The target was a BLUF domain-containing protein from Sphingobacteriaceae: MKYIIYMSTASMYFQTGMLETMLIHFRKNNEANKITGMMLFGDGIFLQVLEGNDRDVDTLIKKIKKDNRHHSVIQLDCQTIEERIFPDWSMGFKVASAEDFTAIKGFADPASPNFLPAQKGEQHPALSILKRFAESTRMT

The starting design was an 81-residue minibinder: DRILQIFDAFQYALRELRELGFDLADFRRIRITLTIEYEDDDDDRTFTIYVYTANGRYRFRFNRNGLLSIDRRVLSAERRQ

Co-folded model of the target and the binder:
């Protein structure tokens, strides 16, 4: 089992409704393929952490690299893991009213105390970079 | 942390490009790549972010201490795809 962290640049301007549609469809597909993690979108940049079986993660990354909704896909990290740190797959993005999204399964609210999984001991690199991204893109 | 250094370098490059007036969503005119190189002395790793635009190539070079240089090279039309 492994995780991958990547960044990419959006190829279009995403309205909130488009991001919501992406959340719903990606979450459904990732649950079917036992992929966990988090995607954040801010300032025209995607950041994603993906966890799963090596083959399933590699298959998904190949699809991601061919997706025309973004470009300049840059892998930041890839490590073998024994256990997941994310319970499911979620997506976070800046919204005018968090109230509109609190009932949507898989929305990662950056203002929530439950935004990121709790972890004992050393900080996992994926959690550090997700927090840094949310801060630097004013999601919090 | 190496990942945070790369992230900070990437964010720096994007900020500079926006200040120069580039539309980062225009994937036909912007392509960004990352190269990681090691230097032989003092175990310093350099990060190079290349940005290919309609007007030329930008090269942003960083080490663990921050930005080393920004270089621009005008590219011919034959090199734009």
């Amino acid at each position: 089992m492994k995780y991958i962290i990547y960044m990419s640049t959006a190829s279009m301007y995403f309205q909130t409704g488009m991001l919501e549609t992406m959340l719903i469809h990606f979450r459904k597909n990732n649950e079917a393929n036992k992929i966990t993690g988090m995607m954040l979108f801010g300032d025209g940049i995607f950041l994603q952490v993906l966890e799963g079986n090596d083959r399933d993660v590699d298959t998904l990354i190949k699809k991601i690299k061919k997706d025309n909704r973004h470009h300049s896909v840059i892998q930041l990290d890839c490590q073998t893991i024994e256990e997941r740190i994310f319970p499911d797959w979620s997506m976070g993005f800046k919204v005018a009213s968090a109230e509109d999204f609190t009932a949507i399964k898989g929305f990662a609210d950056p203002a929530s105390p439950n935004f990121l999984p709790a972890q004992k001991g050393e900080q996992h690199p994926a959690l550090s970079i997700l927090k840094r991204f949310a801060e630097s893109t004013r999601m919090t | 942390d190496r990942i945070l250094q790369i992230f900070d370098a990437f964010q720096y490059a994007l900020r500079e490009l926006r200040e120069l007036g580039f539309d980062l969503a225009d994937f036909r005119r912007i392509r960004i790549t990352l190269t990681i190189e090691y230097e032989d002395d003092d175990d310093d790793r350099t990060f190079t972010i290349y940005v290919y635009t309609a007007n030329g190539r930008y090269r942003f070079r960083f080490n663990r201490n921050g930005l080393l240089s920004i270089d621009r090279r005008v590219l011919s039309a034959e090199r734009r795809q």

The binder's first helix lay across target strand residues M7, I45, I74 and L76 and target helix residues I129, R132, F133 and S136. The following binder loop and strand met the target's loops around S11–Y13 and H71–S72.

All structures and binding effects here are computed estimates, untested by experiment. Each mutant was compared with the parent, the best design up to that point.

## Mutant 1: F7→M

F7, in the binder's first helix, packed against target M7, I129, R132 and F133. Methionine scored below the parent. It reached target L76 but lost I129, and its flexible chain probably filled this hydrophobic patch less well than a flat ring.

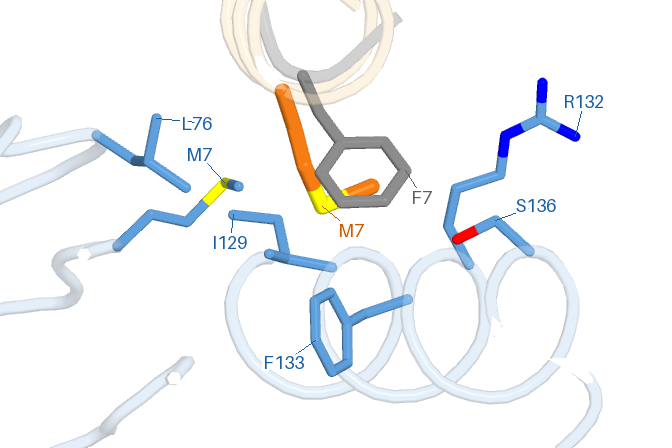
F7→M beside target M7, L76, I129, R132 and F133, with the old side chain gray, the new one orange and the target blue. Each close-up shows one of several predicted models, with close polar atoms joined by dashes; the description keeps to bonds found in a majority of the models.

## Mutant 2: A25→S + F27→V

In the binder's loop, A25 rested on target S11, M12 and Y13, and F27 on S11 and H71. The pair scored below the parent. The binder shifted, bringing S25 to target D43 and V27 to M12 and Y13. New contacts apparently did not offset losses such as binder D23's hydrogen bond to Y13.

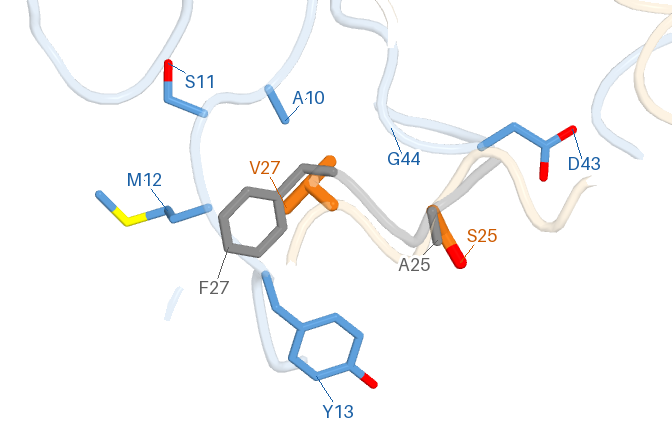
A25→S + F27→V near target S11, M12, Y13 and D43, with the old binder superimposed on the new pose.

## Mutant 3: I32→V

I32, in the binder's first strand, touched target S72 and made a backbone hydrogen bond to it. With valine, the score fell below the parent's, and the binder could not be placed reliably. The missing methylene may have helped seat the strand.

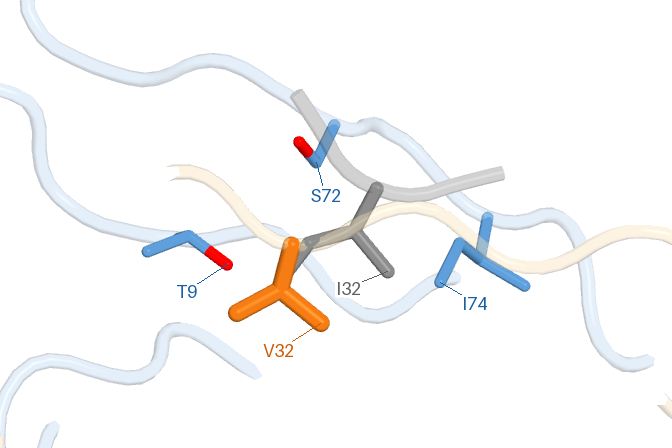
I32→V beside target T9, S72 and I74.

## Mutant 4: R2→N + R18→K

On the binder's helix, R2 had no stable target contact, while R18 hydrogen-bonded to the backbone of target D43. This mutant scored below the parent, with an uncertain pose. Lysine keeps the charge but may not reproduce arginine's reach, though R2→N could also have contributed.

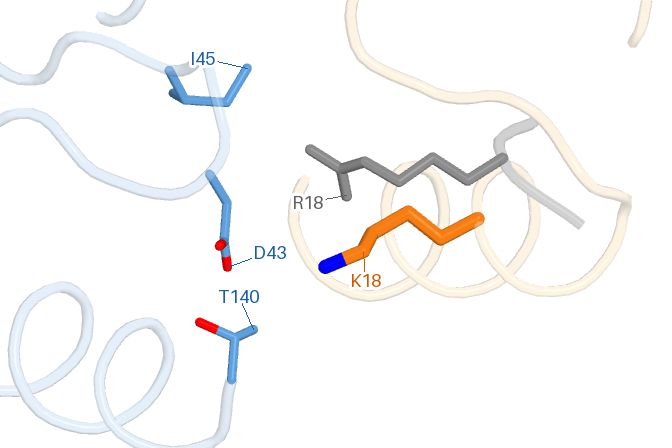
R18→K near target D43 and I45.

## Mutant 5: F7→K + I30→E

Binder F7 sat among target M7, I129, R132 and F133; strand residue I30 only grazed target H71. The result was a score far below the parent's and no dependable pose. Burying lysine in a hydrophobic patch beside R132 is a plausible cause, but was not tested alone.

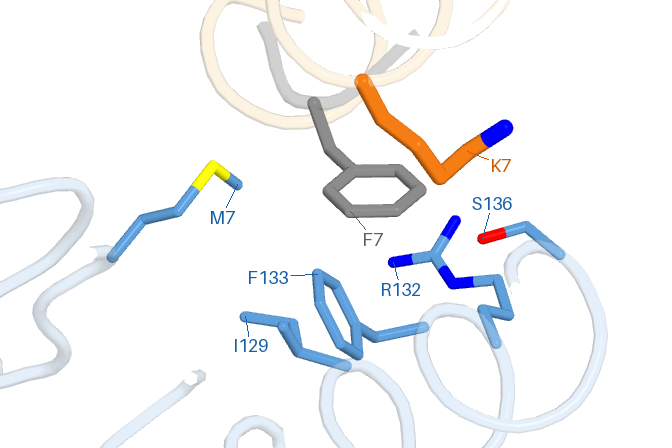
F7→K among target M7, I129, R132 and F133.

## Mutant 6: D23→I

D23, in the binder's loop, hydrogen-bonded to target Y13. Isoleucine scored below the parent. It cannot make that bond and found no lasting contact. Binder R18, L24 and A25 also lost contacts, suggesting that the aspartate helped position its surroundings.

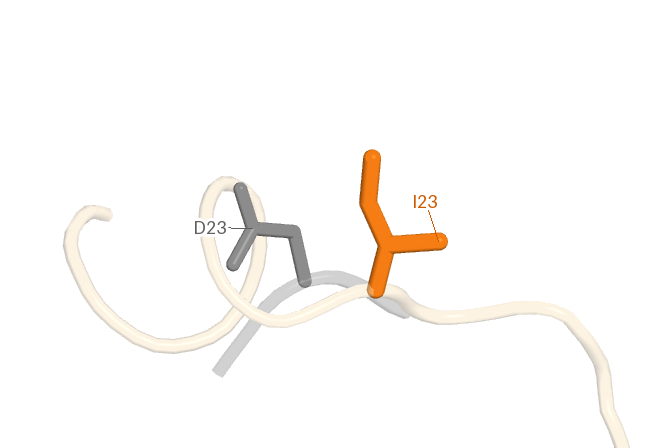
D23→I with the old binder overlaid on the new pose and no target residue near enough to draw.

## Mutant 7: A25→K

Binder A25 nestled against target S11, M12 and Y13. Lysine put the design below the parent. It made no persistent contact, and binder D23 and L24 lost their hydrogen bonds to the target. A long, charged side chain probably suited this close approach poorly.

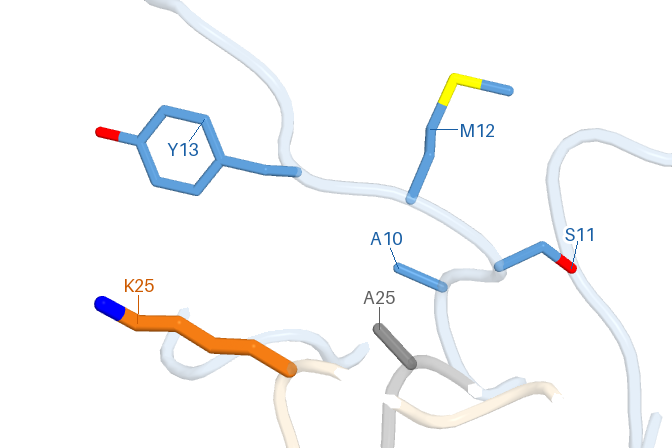
A25→K beside target S11, M12 and Y13.

## Mutant 8: F7→V + I30→V

Binder F7 covered the patch around target I129 and F133, and I30 brushed H71. The double valine scored below the parent, leaving its placement in doubt. Both side chains shrank, and losing the ring probably mattered more, given its wider contacts.

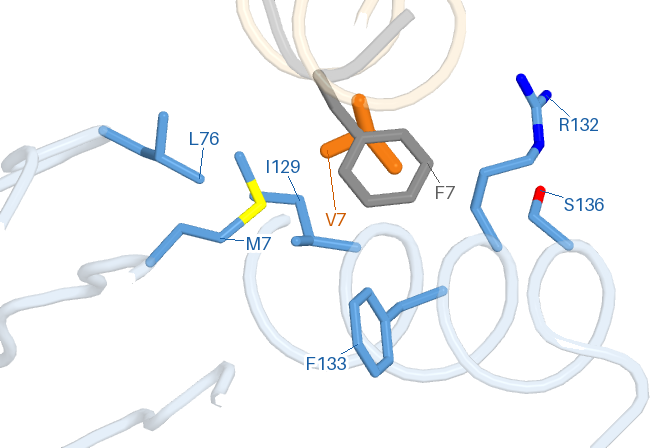
F7→V near target M7, I129, R132 and F133.

## Mutant 9: F7→L

The ring of binder F7 contacted target M7, I129, R132 and F133. Leucine scored below it, despite touching the same four residues. The contacts alone do not explain this, though a broad aromatic face may fit more closely.

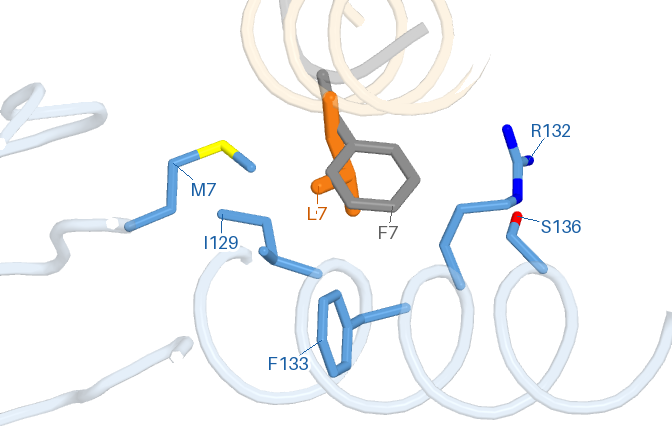
F7→L among target M7, I129, R132 and F133.

## Mutant 10: I3→L + F7→E

Near the start of the binder's helix, I3 packed on target L76, D77 and I129, one turn from F7, which shared I129. Together the changes scored far below the parent, and no reliable pose emerged. A carboxylate in the hydrophobic patch seems a likelier cause than the conservative leucine.

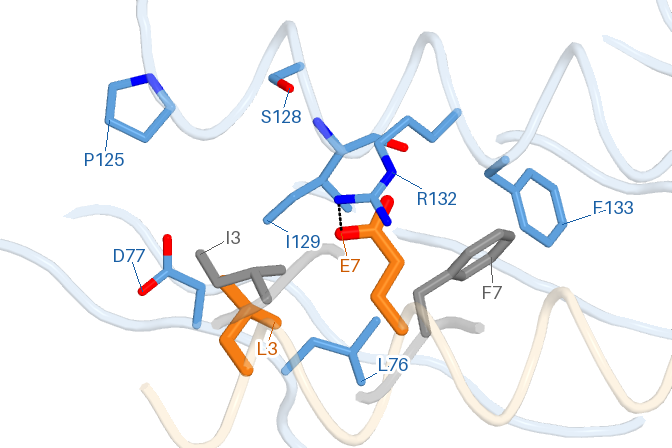
I3→L + F7→E near target L76, D77, I129, R132 and F133.

## Mutant 11: D8→A + R18→K

Binder D8 formed a salt bridge with target R132, and R18 bonded to target D43's backbone. The score dropped far below the parent's, with the pose unresolved. Alanine cannot form the bridge, and lysine may have disturbed a second polar anchor along the helix.

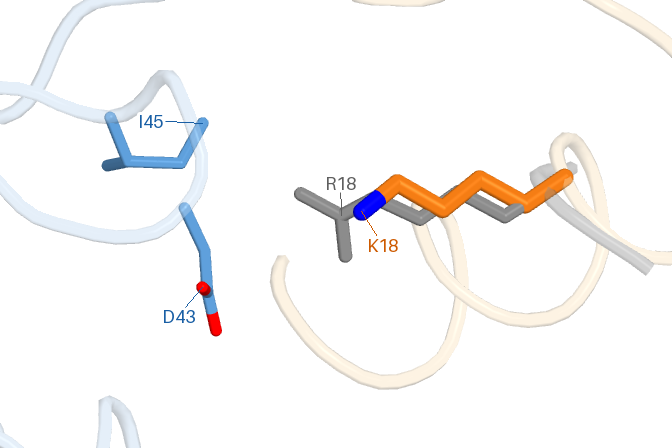
R18→K near target D43 and I45, with the mutant superimposed on the parent's pose.

## Mutant 12: R2→F + I3→K

Binder R2 lacked a regular partner, whereas I3 lay against target L76, D77 and I129. This combination scored below the parent and could not be positioned with confidence. Lysine might have paired with D77, but was probably a poor match for the two hydrophobic residues.

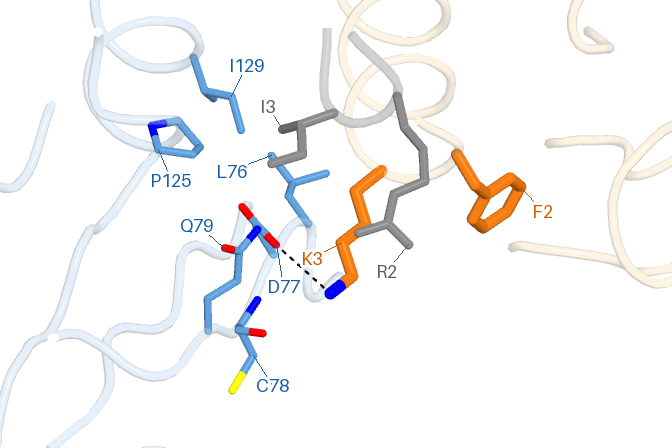
R2→F + I3→K near target L76, D77, P125 and I129.

## Mutant 13: Q11→G + L14→V

Midway along the binder's helix, Q11 hydrogen-bonded to target S136 and L14 packed on target I45. The mutant scored far below the parent, without a trustworthy pose. Glycine removes the bonding group, valine is shorter than leucine, and both favor helices less, so either could have contributed.

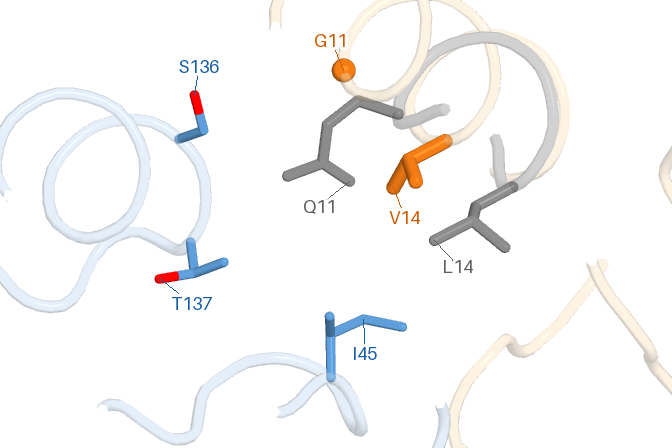
Q11→G + L14→V beside target I45, S136 and T137.

## Mutant 14: F27→H + I30→L

Binder F27 leaned on target S11 and H71, which I30 touched only lightly. Far below the parent in score, this mutant had no clear placement. A more polar ring or altered branching may have unsettled the junction of loop and strand.

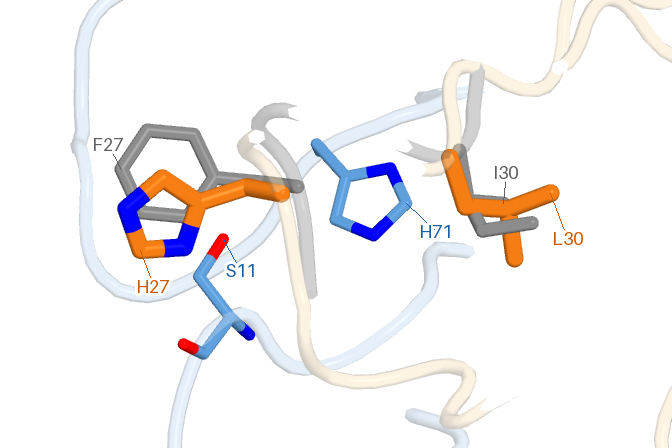
F27→H + I30→L near target S11 and H71, with the mutant overlaid on the parent's pose.

## Mutant 15: L24→Q

L24, in the binder's loop, hydrogen-bonded through its backbone to target H71. Glutamine scored below the parent. That bond disappeared, along with contacts from binder D23, A25 and F27. Since glutamine has the same backbone, leucine's side chain probably helped hold the loop in position.

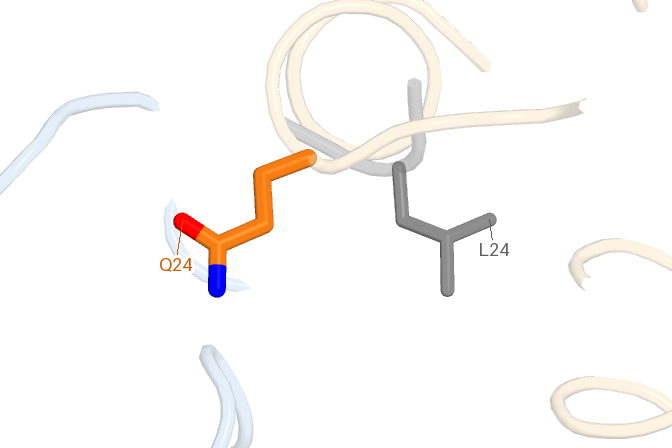
L24→Q with the old binder superimposed on the new pose and no target residue within drawing range.

## Mutant 16: F10→Y

F10, on the binder's helix, packed against target M7 and I74. Tyrosine scored above the parent and was carried forward. It kept both contacts, added target S8, and hydrogen-bonded to target T9 and the backbones of T9 and S72. The hydroxyl probably satisfied polar groups bordering the hydrophobic surface while the ring stayed packed.

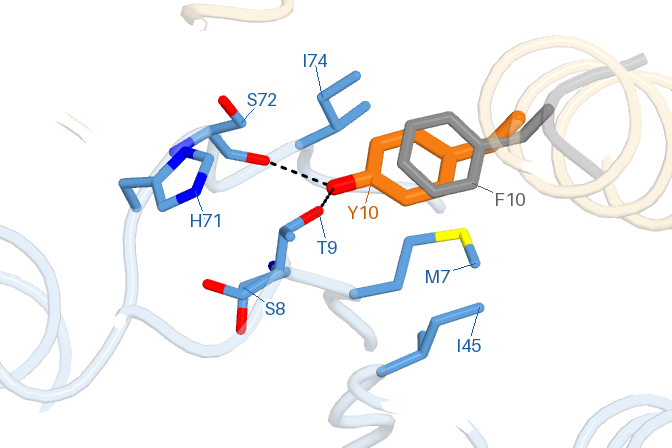
F10→Y among target M7, S8, T9, S72 and I74.

## Mutant 17: A25→V + I36→D

In the starting design, binder A25 had rested on target S11, M12 and Y13; I36, in a later loop, had no consistent contact. The pair scored above the Y10 parent, and both changes were kept. V25 only skimmed those three residues, and D36 still had no steady partner. Binder L24 gained packing on target Y13 and G44, and Y10 on I45, while binder I3, I6 and F7 each lost a contact. The benefit may have come from a subtle reseating, and neither change can be credited alone.

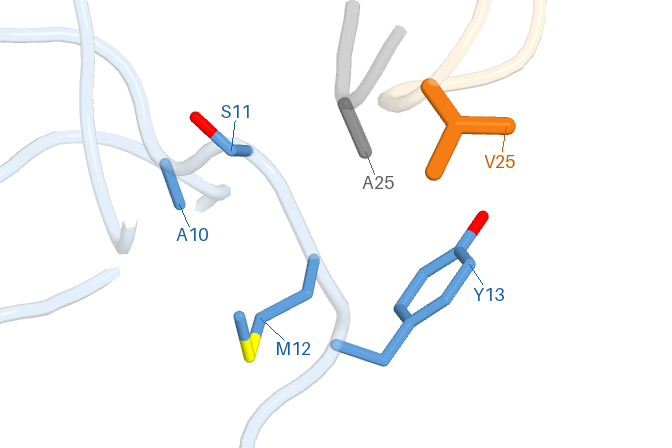
A25→V beside target S11, M12 and Y13.

## Mutant 18: Y10→M + I30→G

In the current parent, Y10 packed on target M7, I45 and I74 and hydrogen-bonded to T9. Binder I30 packed on T9 and made a backbone bond to target S72. These changes scored far below the parent. Binder M10 retained only target M7 and I74, G30 merely grazed H71, and binder R15 lost its salt bridge to D43. Giving up both holds on T9 probably contributed.

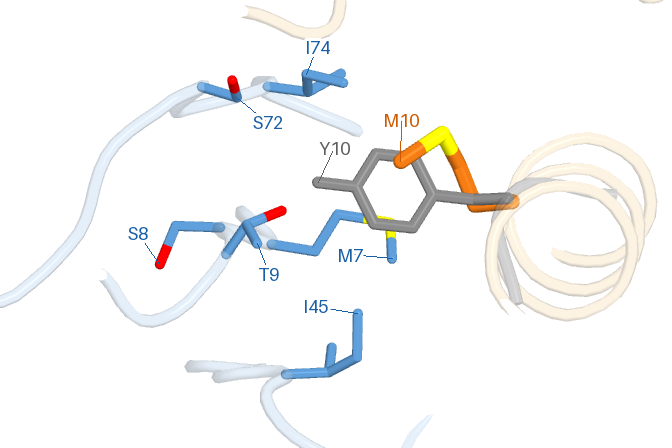
Y10→M near target M7, T9, I45 and I74.

## The resulting design

Mutant 17 was the best overall, carrying F10→Y + A25→V + I36→D. It scored far above the start, with a confidently predicted interface.

Its sequence was: DRILQIFDAYQYALRELRELGFDLVDFRRIRITLTDEYEDDDDDRTFTIYVYTANGRYRFRFNRNGLLSIDRRVLSAERRQ

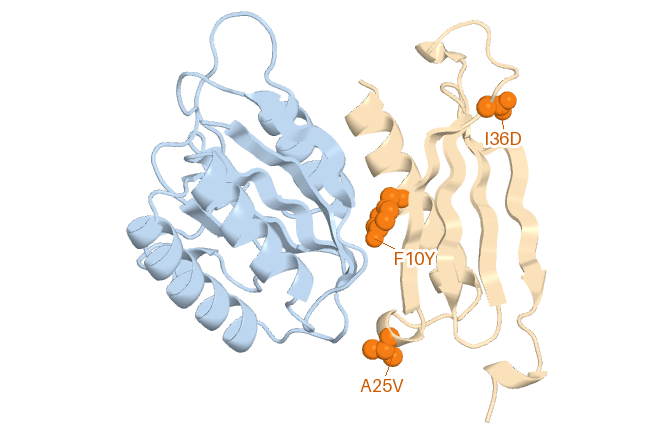
The final complex, with the target pale blue, the binder pale orange and side chains that differ from the start as orange spheres.

## What this target wants

The predictions favor a helix with a hydrophobic face: binder I3, L4 and F7 around target I129, and L14 on target I45. Phenylalanine outscored methionine and leucine at binder position 7. At position 10 they favor tyrosine, whose ring packed on target M7, I45 and I74 while its hydroxyl could reach T9.

Polar side chains bordered this face in the final model: binder D8 paired with target R132, Q11 with S136, R15 and R18 with D43, and D23 with Y13. Beyond the helix, the predictions favor keeping binder L24, F27, I30 and I32, with a compact nonpolar residue at 25, although F27 and I30 were changed only in pairs.

They disfavor charges at binder positions 3, 7 and 25, shrinking hydrophobic contact residues such as F7 and I32, and removing hydrogen-bonding side chains, bearing in mind that much of this evidence came from paired changes.